Researcher: The target is a TcmI family type II polyketide cyclase from Umezawaea: MYRSLLVARFDPKDADVIAKVFAESDRTEMPHLLGASSRTLFRFHDLYLHLIESAVDIGENIGKVRDHPLFQDVNTKLSPYVQPYSPDWRGPRDAMATPFYTWEAR

The starting nanobody, numbered sequentially like the target, is: QVQLQESGGGLVQPGGSLRLSCAASGFTFSSLDMRWYRQAPGEEREFVAFINRDGSTINYADSVKGRFTISRDNGKNTLYLQMNSLKPEDTAVYFCVAQVGILSESWGQGTQVTVSS

Modeller: The structures and binding effects here are model predictions, and experiments might show otherwise.

Researcher: The binder's Arg35, in CDR1, rests against target Trp89 and hydrogen-bonds to its backbone, near the like-charged target Arg90. I'm deciding whether to order p.Arg35Glu. Does it bind better or worse?

Modeller: Worse; predicted binding drops, and no reliable pose emerges. An opposite charge near Arg90 looks attractive, but may not repay losing the Trp89 contacts.

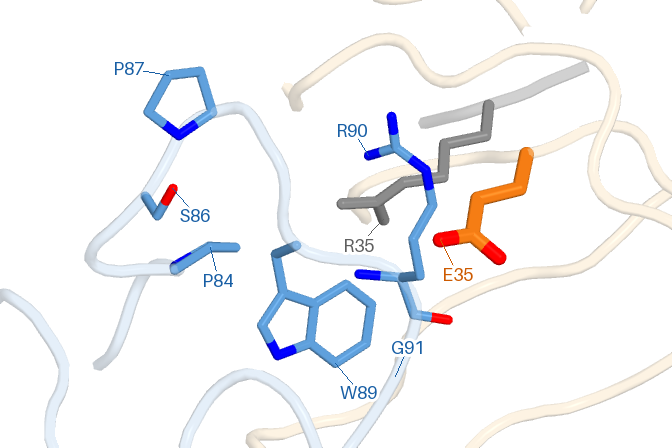
p.Arg35Glu near target Trp89 and Arg90, with the old side chain gray, the new one orange and target residues blue. Only one of the repeated predictions is pictured each time, with dashes for its possible hydrogen bonds; the text counts only contacts that most of the models share.

Researcher: In CDR3, the binder's Gly101 makes a backbone hydrogen bond to target Ser79. If p.Arg35Tyr/p.Gly101Thr were built, would it beat the starting design?

Modeller: Probably not; it is predicted to fall short, with an uncertain pose. Threonine may crowd the space glycine occupies, though either mutation could be responsible.

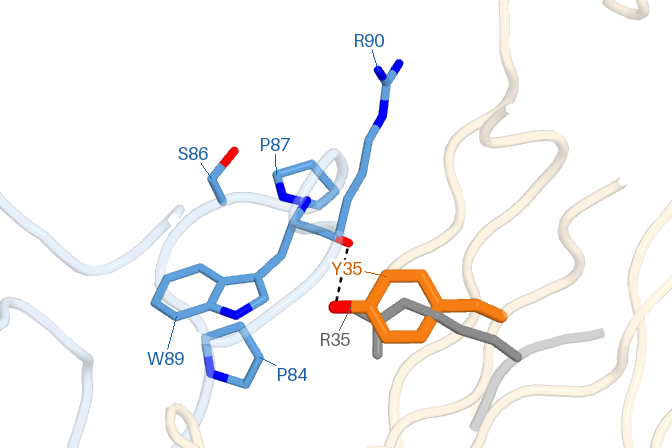
p.Arg35Tyr near target Trp89 and Arg90.

Researcher: Also in CDR3, Gln99 touches target Pro84 and Trp89, and Val100 touches target Asn75 and Thr76. Would p.Gln99Gly/p.Val100Asn lose grip?

Modeller: Yes, its predicted grip loosens greatly, leaving no dependable pose. Removing one side chain and making its neighbour polar plausibly costs packing on both patches.

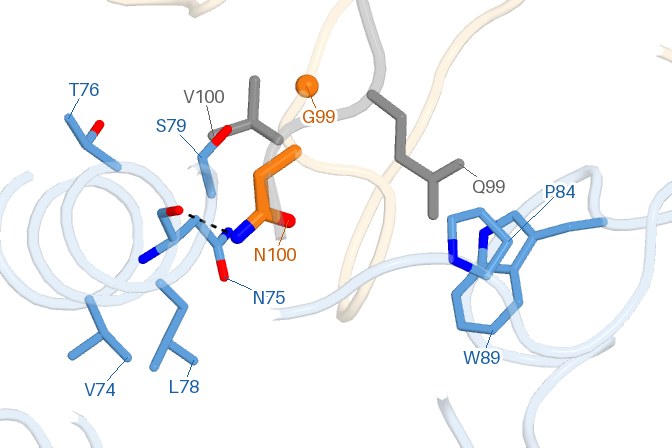
p.Gln99Gly/p.Val100Asn near target Asn75, Thr76, Pro84 and Trp89.

Researcher: CDR3's Ile102 sits among target Ala8, Tyr48, Val82 and Ala95, with a backbone hydrogen bond to Trp89. What's the verdict on p.Ile102Pro?

Modeller: Very unfavourable, with much weaker predicted binding and no settled placement. Proline likely reaches less far into this hydrophobic pocket and constrains the loop.

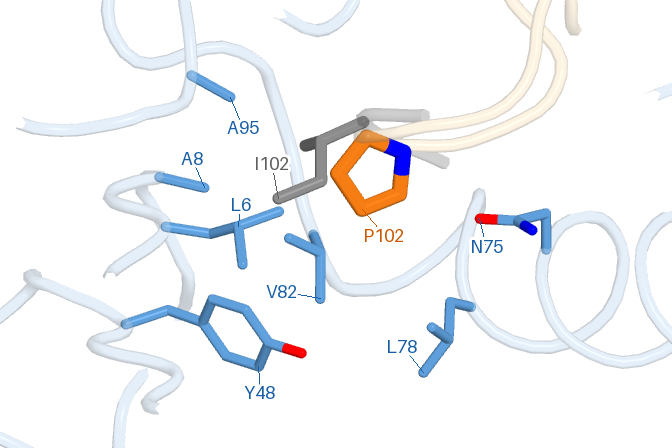
p.Ile102Pro among target Ala8, Tyr48, Val82 and Ala95.

Researcher: CDR2's Phe50 lies against target Pro87, and CDR3's Glu105 against target Trp89. Would p.Phe50Val/p.Glu105Phe bind better or worse?

Modeller: Far worse in the prediction, and the pose is unresolved. Valine may be too short, or phenylalanine too bulky; this candidate can't separate them.

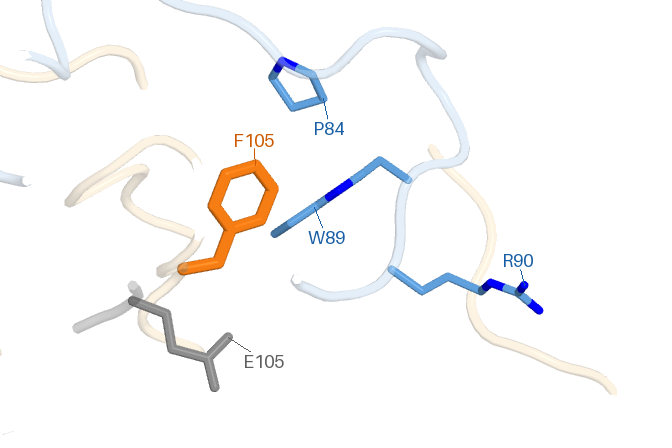
p.Glu105Phe near target Trp89 and Arg90.

Researcher: CDR2's Thr57 also touches target Pro87. Would p.Thr57Ser/p.Gly101His, which again replaces the glycine bonded to target Ser79, beat the starting design?

Modeller: Probably not; it is expected to fall far short, without a trustworthy pose. Serine removes only a methyl group, so I suspect the added ring, though neither change is isolated.

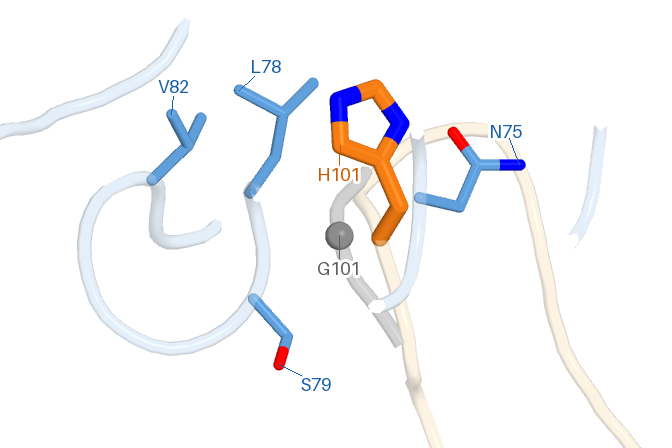
p.Gly101His near target Asn75, Leu78, Ser79 and Val82.

Researcher: CDR3's Ser104 touches Asn75 on a target helix. Would p.Ser104Lys lose grip?

Modeller: Yes, the modelled grip loosens and the pose becomes doubtful. A long, positive side chain may sit poorly near target Arg66.

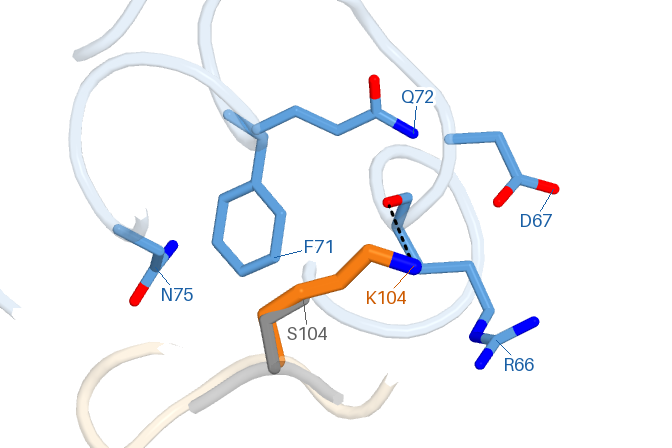
p.Ser104Lys near target Arg66, Phe71 and Asn75.

Researcher: What's the verdict on p.Gly101Pro alone, at the backbone link to target Ser79?

Modeller: Strongly unfavourable: predicted binding is much weaker, with no clear docking. Proline adds bulk, lacks a backbone NH and can't adopt many of glycine's conformations, any of which could disturb the loop.

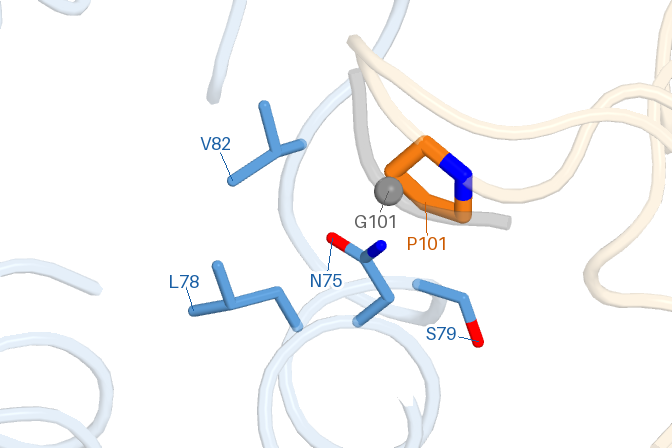
p.Gly101Pro near target Asn75, Ser79 and Val82.

Researcher: Would p.Phe50Leu, replacing the ring against target Pro87, bind better or worse?

Modeller: Neither; it's predicted to be about the same, so the starting design stays. Leucine only grazes target Pro87, Trp89 and Arg90. The binder's Arg35 shifts its hydrogen bond to Arg90's backbone, Ser104 gains target Phe71, and Ser31 loses target Pro80. The ring seems dispensable.

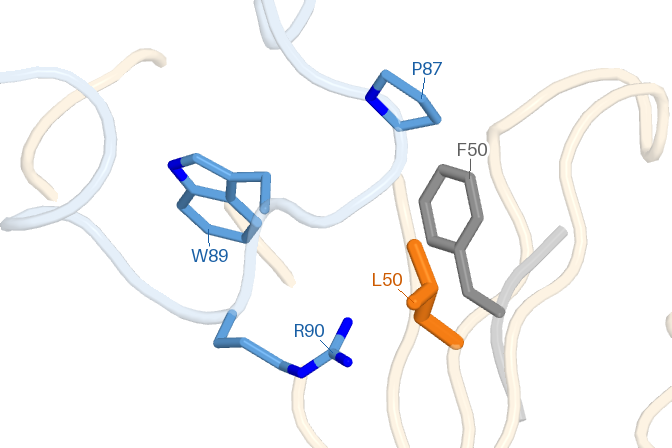
p.Phe50Leu near target Pro87, Trp89 and Arg90.

Researcher: Would p.Phe50Leu/p.Ser104Arg, also replacing the serine beside target Asn75, beat the starting design?

Modeller: Probably not; it falls short in the prediction and finds no firm pose. Leucine alone is neutral, which implicates arginine. Like lysine, it brings length and positive charge near target Arg66.

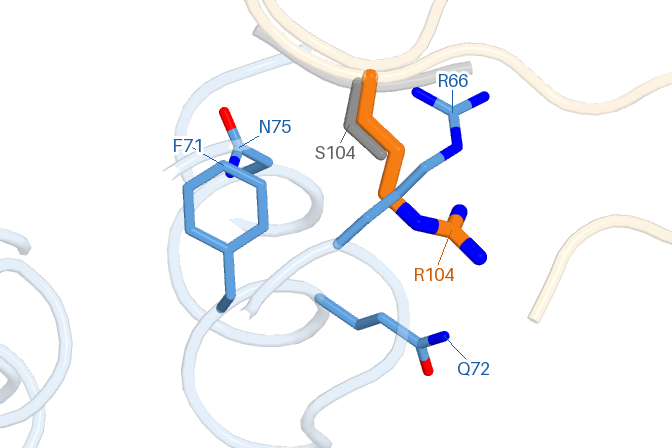
p.Ser104Arg near target Arg66, Phe71 and Asn75.

Researcher: Would p.Ser104Asn, at that same contact with target Asn75, lose grip?

Modeller: No, its predicted grip tightens, making it the best design so far. Asparagine keeps Asn75, adds target Phe71 and hydrogen-bonds to target Arg66's backbone. A compact, neutral amide seems to suit this spot, even though the binder's Ser31 and Arg35 give up some contacts.

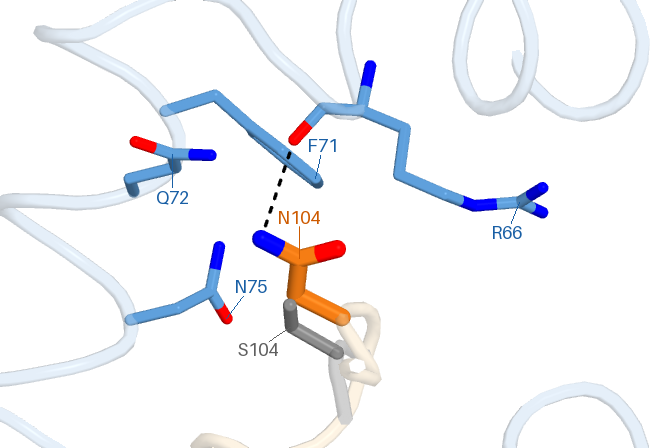
p.Ser104Asn near target Arg66, Phe71 and Asn75.

Researcher: In that design, CDR1's Ser31 just brushes target Ser79, while Ile102 contacts target Ala8, Tyr48, Leu78 and Val82. What's the verdict on p.Ser31Ile/p.Ile102Leu?

Modeller: Favourable: predicted binding improves, and both mutations carry forward. Ile31 meets target Pro80, and the binder's Phe27 gains Ser79. Leu102 keeps its pocket contacts except Leu78. Hydrophobic packing against the proline may help, but the credit can't be divided.

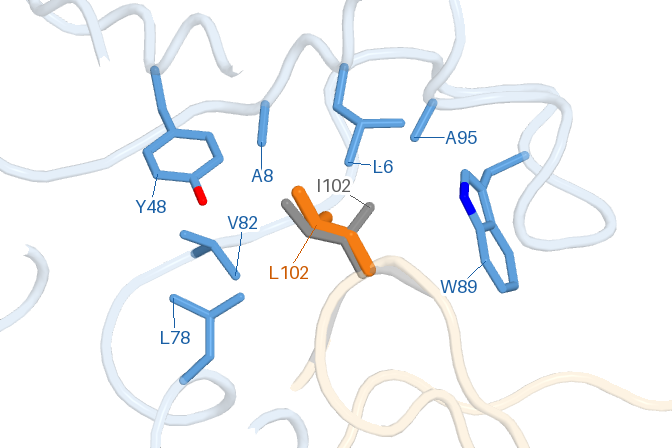
p.Ile102Leu among target Ala8, Tyr48, Leu78 and Val82.

Researcher: Gly101 now makes backbone hydrogen bonds to target Asn75 and Ser79, and Asn104 engages target Arg66, Phe71 and Asn75. Would p.Gly101Thr/p.Asn104Trp bind better or worse than the best design so far?

Modeller: Much worse, by prediction, with no convincing pose. Both mutations add bulk against the target helix, probably more than fits.

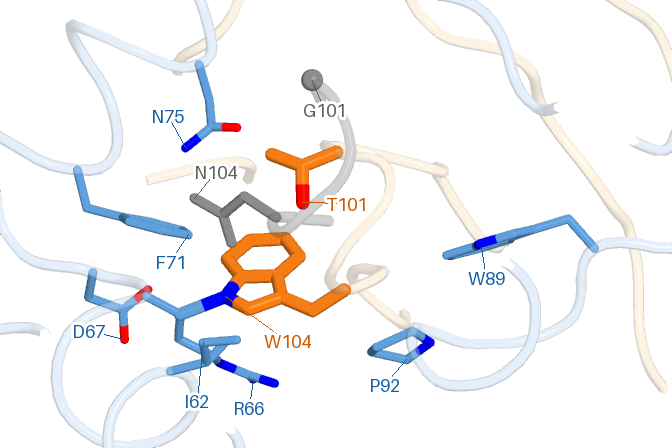
p.Gly101Thr/p.Asn104Trp near target Arg66, Phe71 and Asn75.

Researcher: CDR2's Arg53 hydrogen-bonds to the backbone of target Ser79, Pro80 and Val82 and touches Gln83. Gln99 contacts target Trp89. Would p.Arg53Lys/p.Gln99Ala come out ahead?

Modeller: Probably not; it is predicted to fall well behind. Lysine merely skims Pro80, and the binder's Asp33 loses target Pro84, while Ala99 touches Pro84 and Trp89. Lysine keeps the charge but lacks arginine's forked array of hydrogen-bond donors, which is the likelier cost.

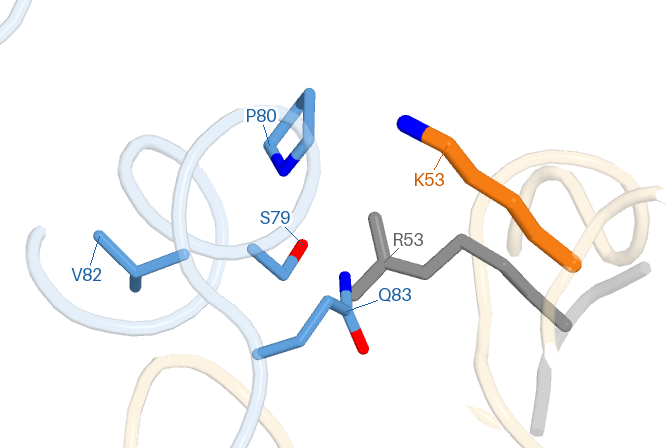
p.Arg53Lys near target Ser79, Pro80, Val82 and Gln83.

Researcher: Would p.Arg53Leu/p.Asn104His lose grip? Both original residues hydrogen-bond to target backbone, around Ser79 and at Arg66 respectively.

Modeller: Yes, the expected grip loosens sharply, and the placement is uncertain. Leucine's side chain can't donate hydrogen bonds, and histidine may be too large; either could explain it.

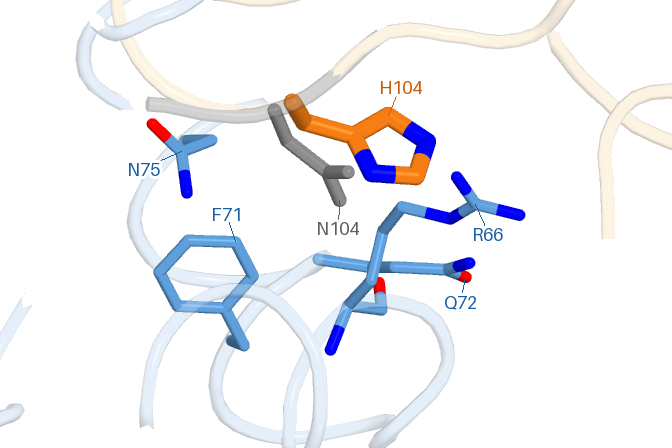
p.Asn104His near target Arg66, Phe71 and Asn75.

Researcher: CDR1's Asp33 rests against target Pro84, close to Arg53's backbone partners. What's the verdict on p.Asp33Ser/p.Arg53Tyr?

Modeller: Very unfavourable, with far weaker modelled binding. Tyrosine keeps target Gln83 but none of the hydrogen bonds, and serine hardly reaches Pro84. The binder's Glu105 gains target Trp89, but Phe27 loses Ser79, and Arg35 and Phe47 lose packing against Arg90. Arg53's bonds again look important, though it never changes alone.

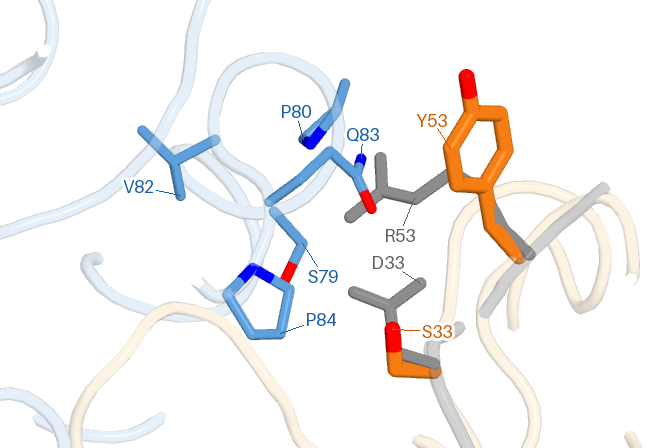
p.Asp33Ser/p.Arg53Tyr near target Ser79, Val82, Gln83 and Pro84.

Researcher: Arg35 now touches target Trp89 and Arg90, bonding to Arg90's backbone, and Gln99 touches Trp89. Would p.Arg35Ser/p.Gln99Trp bind better or worse?

Modeller: Far better in the prediction; it becomes the best design so far. Ser35 makes no steady contact, but Trp99 spreads across target Trp89, Arg90, Gly91 and Pro92. The binder's Gly101 and Asn104 lose their hydrogen bonds. Plausibly the small serine makes room for a broad ring that takes over this loop, but neither mutation is isolated.

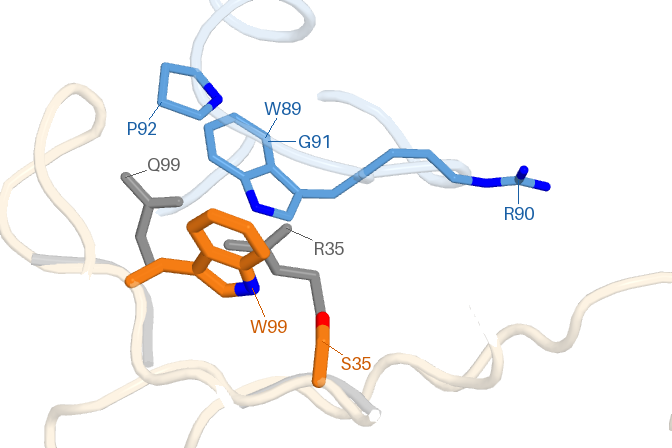
p.Arg35Ser/p.Gln99Trp near target Trp89, Arg90, Gly91 and Pro92.

Researcher: Gly101 now only lightly touches target Asn75, Leu78, Ser79 and Val82. If p.Gly101Arg were built, would it beat the best design so far?

Modeller: Probably not; it is predicted to fall far short, with no credible pose. Even without its hydrogen bonds, glycine seems needed for its small size or flexibility.

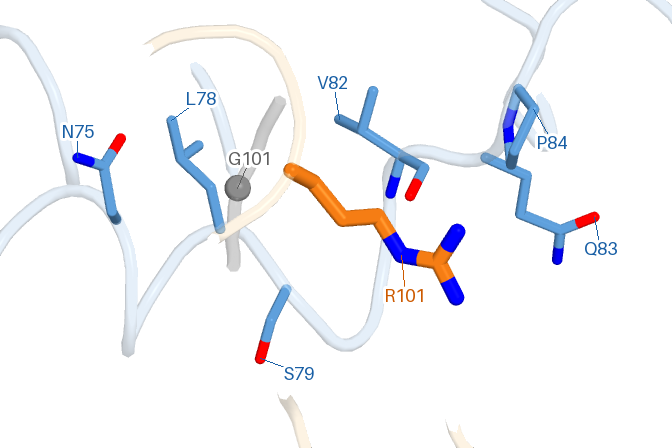
p.Gly101Arg near target Asn75, Leu78, Ser79 and Val82.

Researcher: Asp33 touches target Pro84, while CDR2's Asn59 hydrogen-bonds to target Pro87's backbone and touches Asp88. Would p.Asp33Tyr/p.Asn59His lose grip?

Modeller: Yes, its predicted grip loosens greatly, and the pose is unreliable. The rings may crowd this target loop, though the contacts don't show which matters.

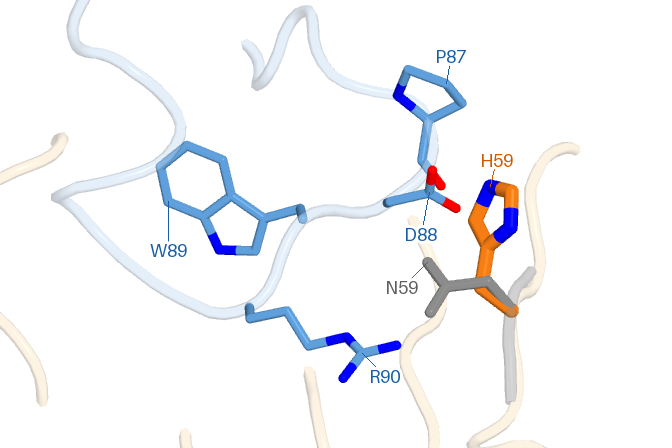
p.Asn59His near target Pro87 and Asp88, with the variant laid onto the earlier design's pose.

Researcher: Which design is best overall?

Modeller: The one carrying p.Ser31Ile/p.Arg35Ser/p.Gln99Trp/p.Ile102Leu/p.Ser104Asn. It is predicted to bind far better than the start, with a confidently modelled interface: QVQLQESGGGLVQPGGSLRLSCAASGFTFSILDMSWYRQAPGEEREFVAFINRDGSTINYADSVKGRFTISRDNGKNTLYLQMNSLKPEDTAVYFCVAWVGLLNESWGQGTQVTVSS

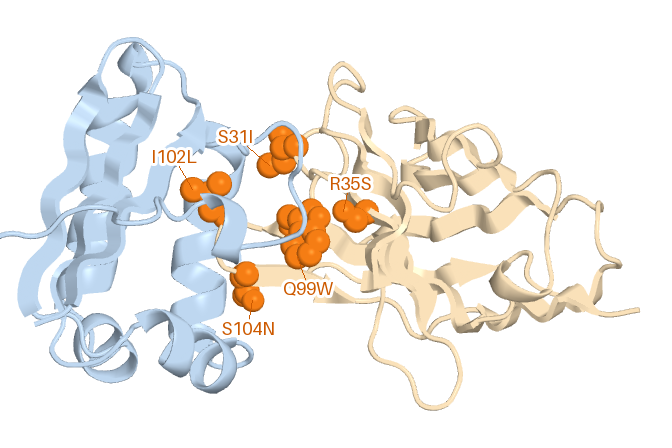
The final complex, with the target pale blue, the binder pale orange and side chains that differ from the start as orange spheres.

Researcher: What does this target want from a binder?

Modeller: The predictions favour a hydrophobic CDR3 tip, with Leu102 against target Ala8, Tyr48 and Val82, and Leu103 against target Leu6, Ile62 and Phe71. They favour glycine at binder position 101 and a compact, neutral asparagine at 104, beside target Phe71 and Asn75.

The target loop from Trp89 to Pro92 suits a broad aromatic at binder position 99, paired with a small residue at 35. The binder's Arg53 supplies hydrogen bonds to the backbone of target Ser79 and Val82, and its Asn59 and framework Tyr37 bond to the backbone of Pro87 and Arg90. At the edges, binder Ile31 covers target Pro80, and Glu105 forms a salt bridge with target Arg66.

The predictions argue against any side chain at binder position 101, proline at 102, and lysine or arginine at 104. Replacing Arg53, or putting rings at 33, 59 or 104, also looks costly, although that evidence comes only from paired mutations.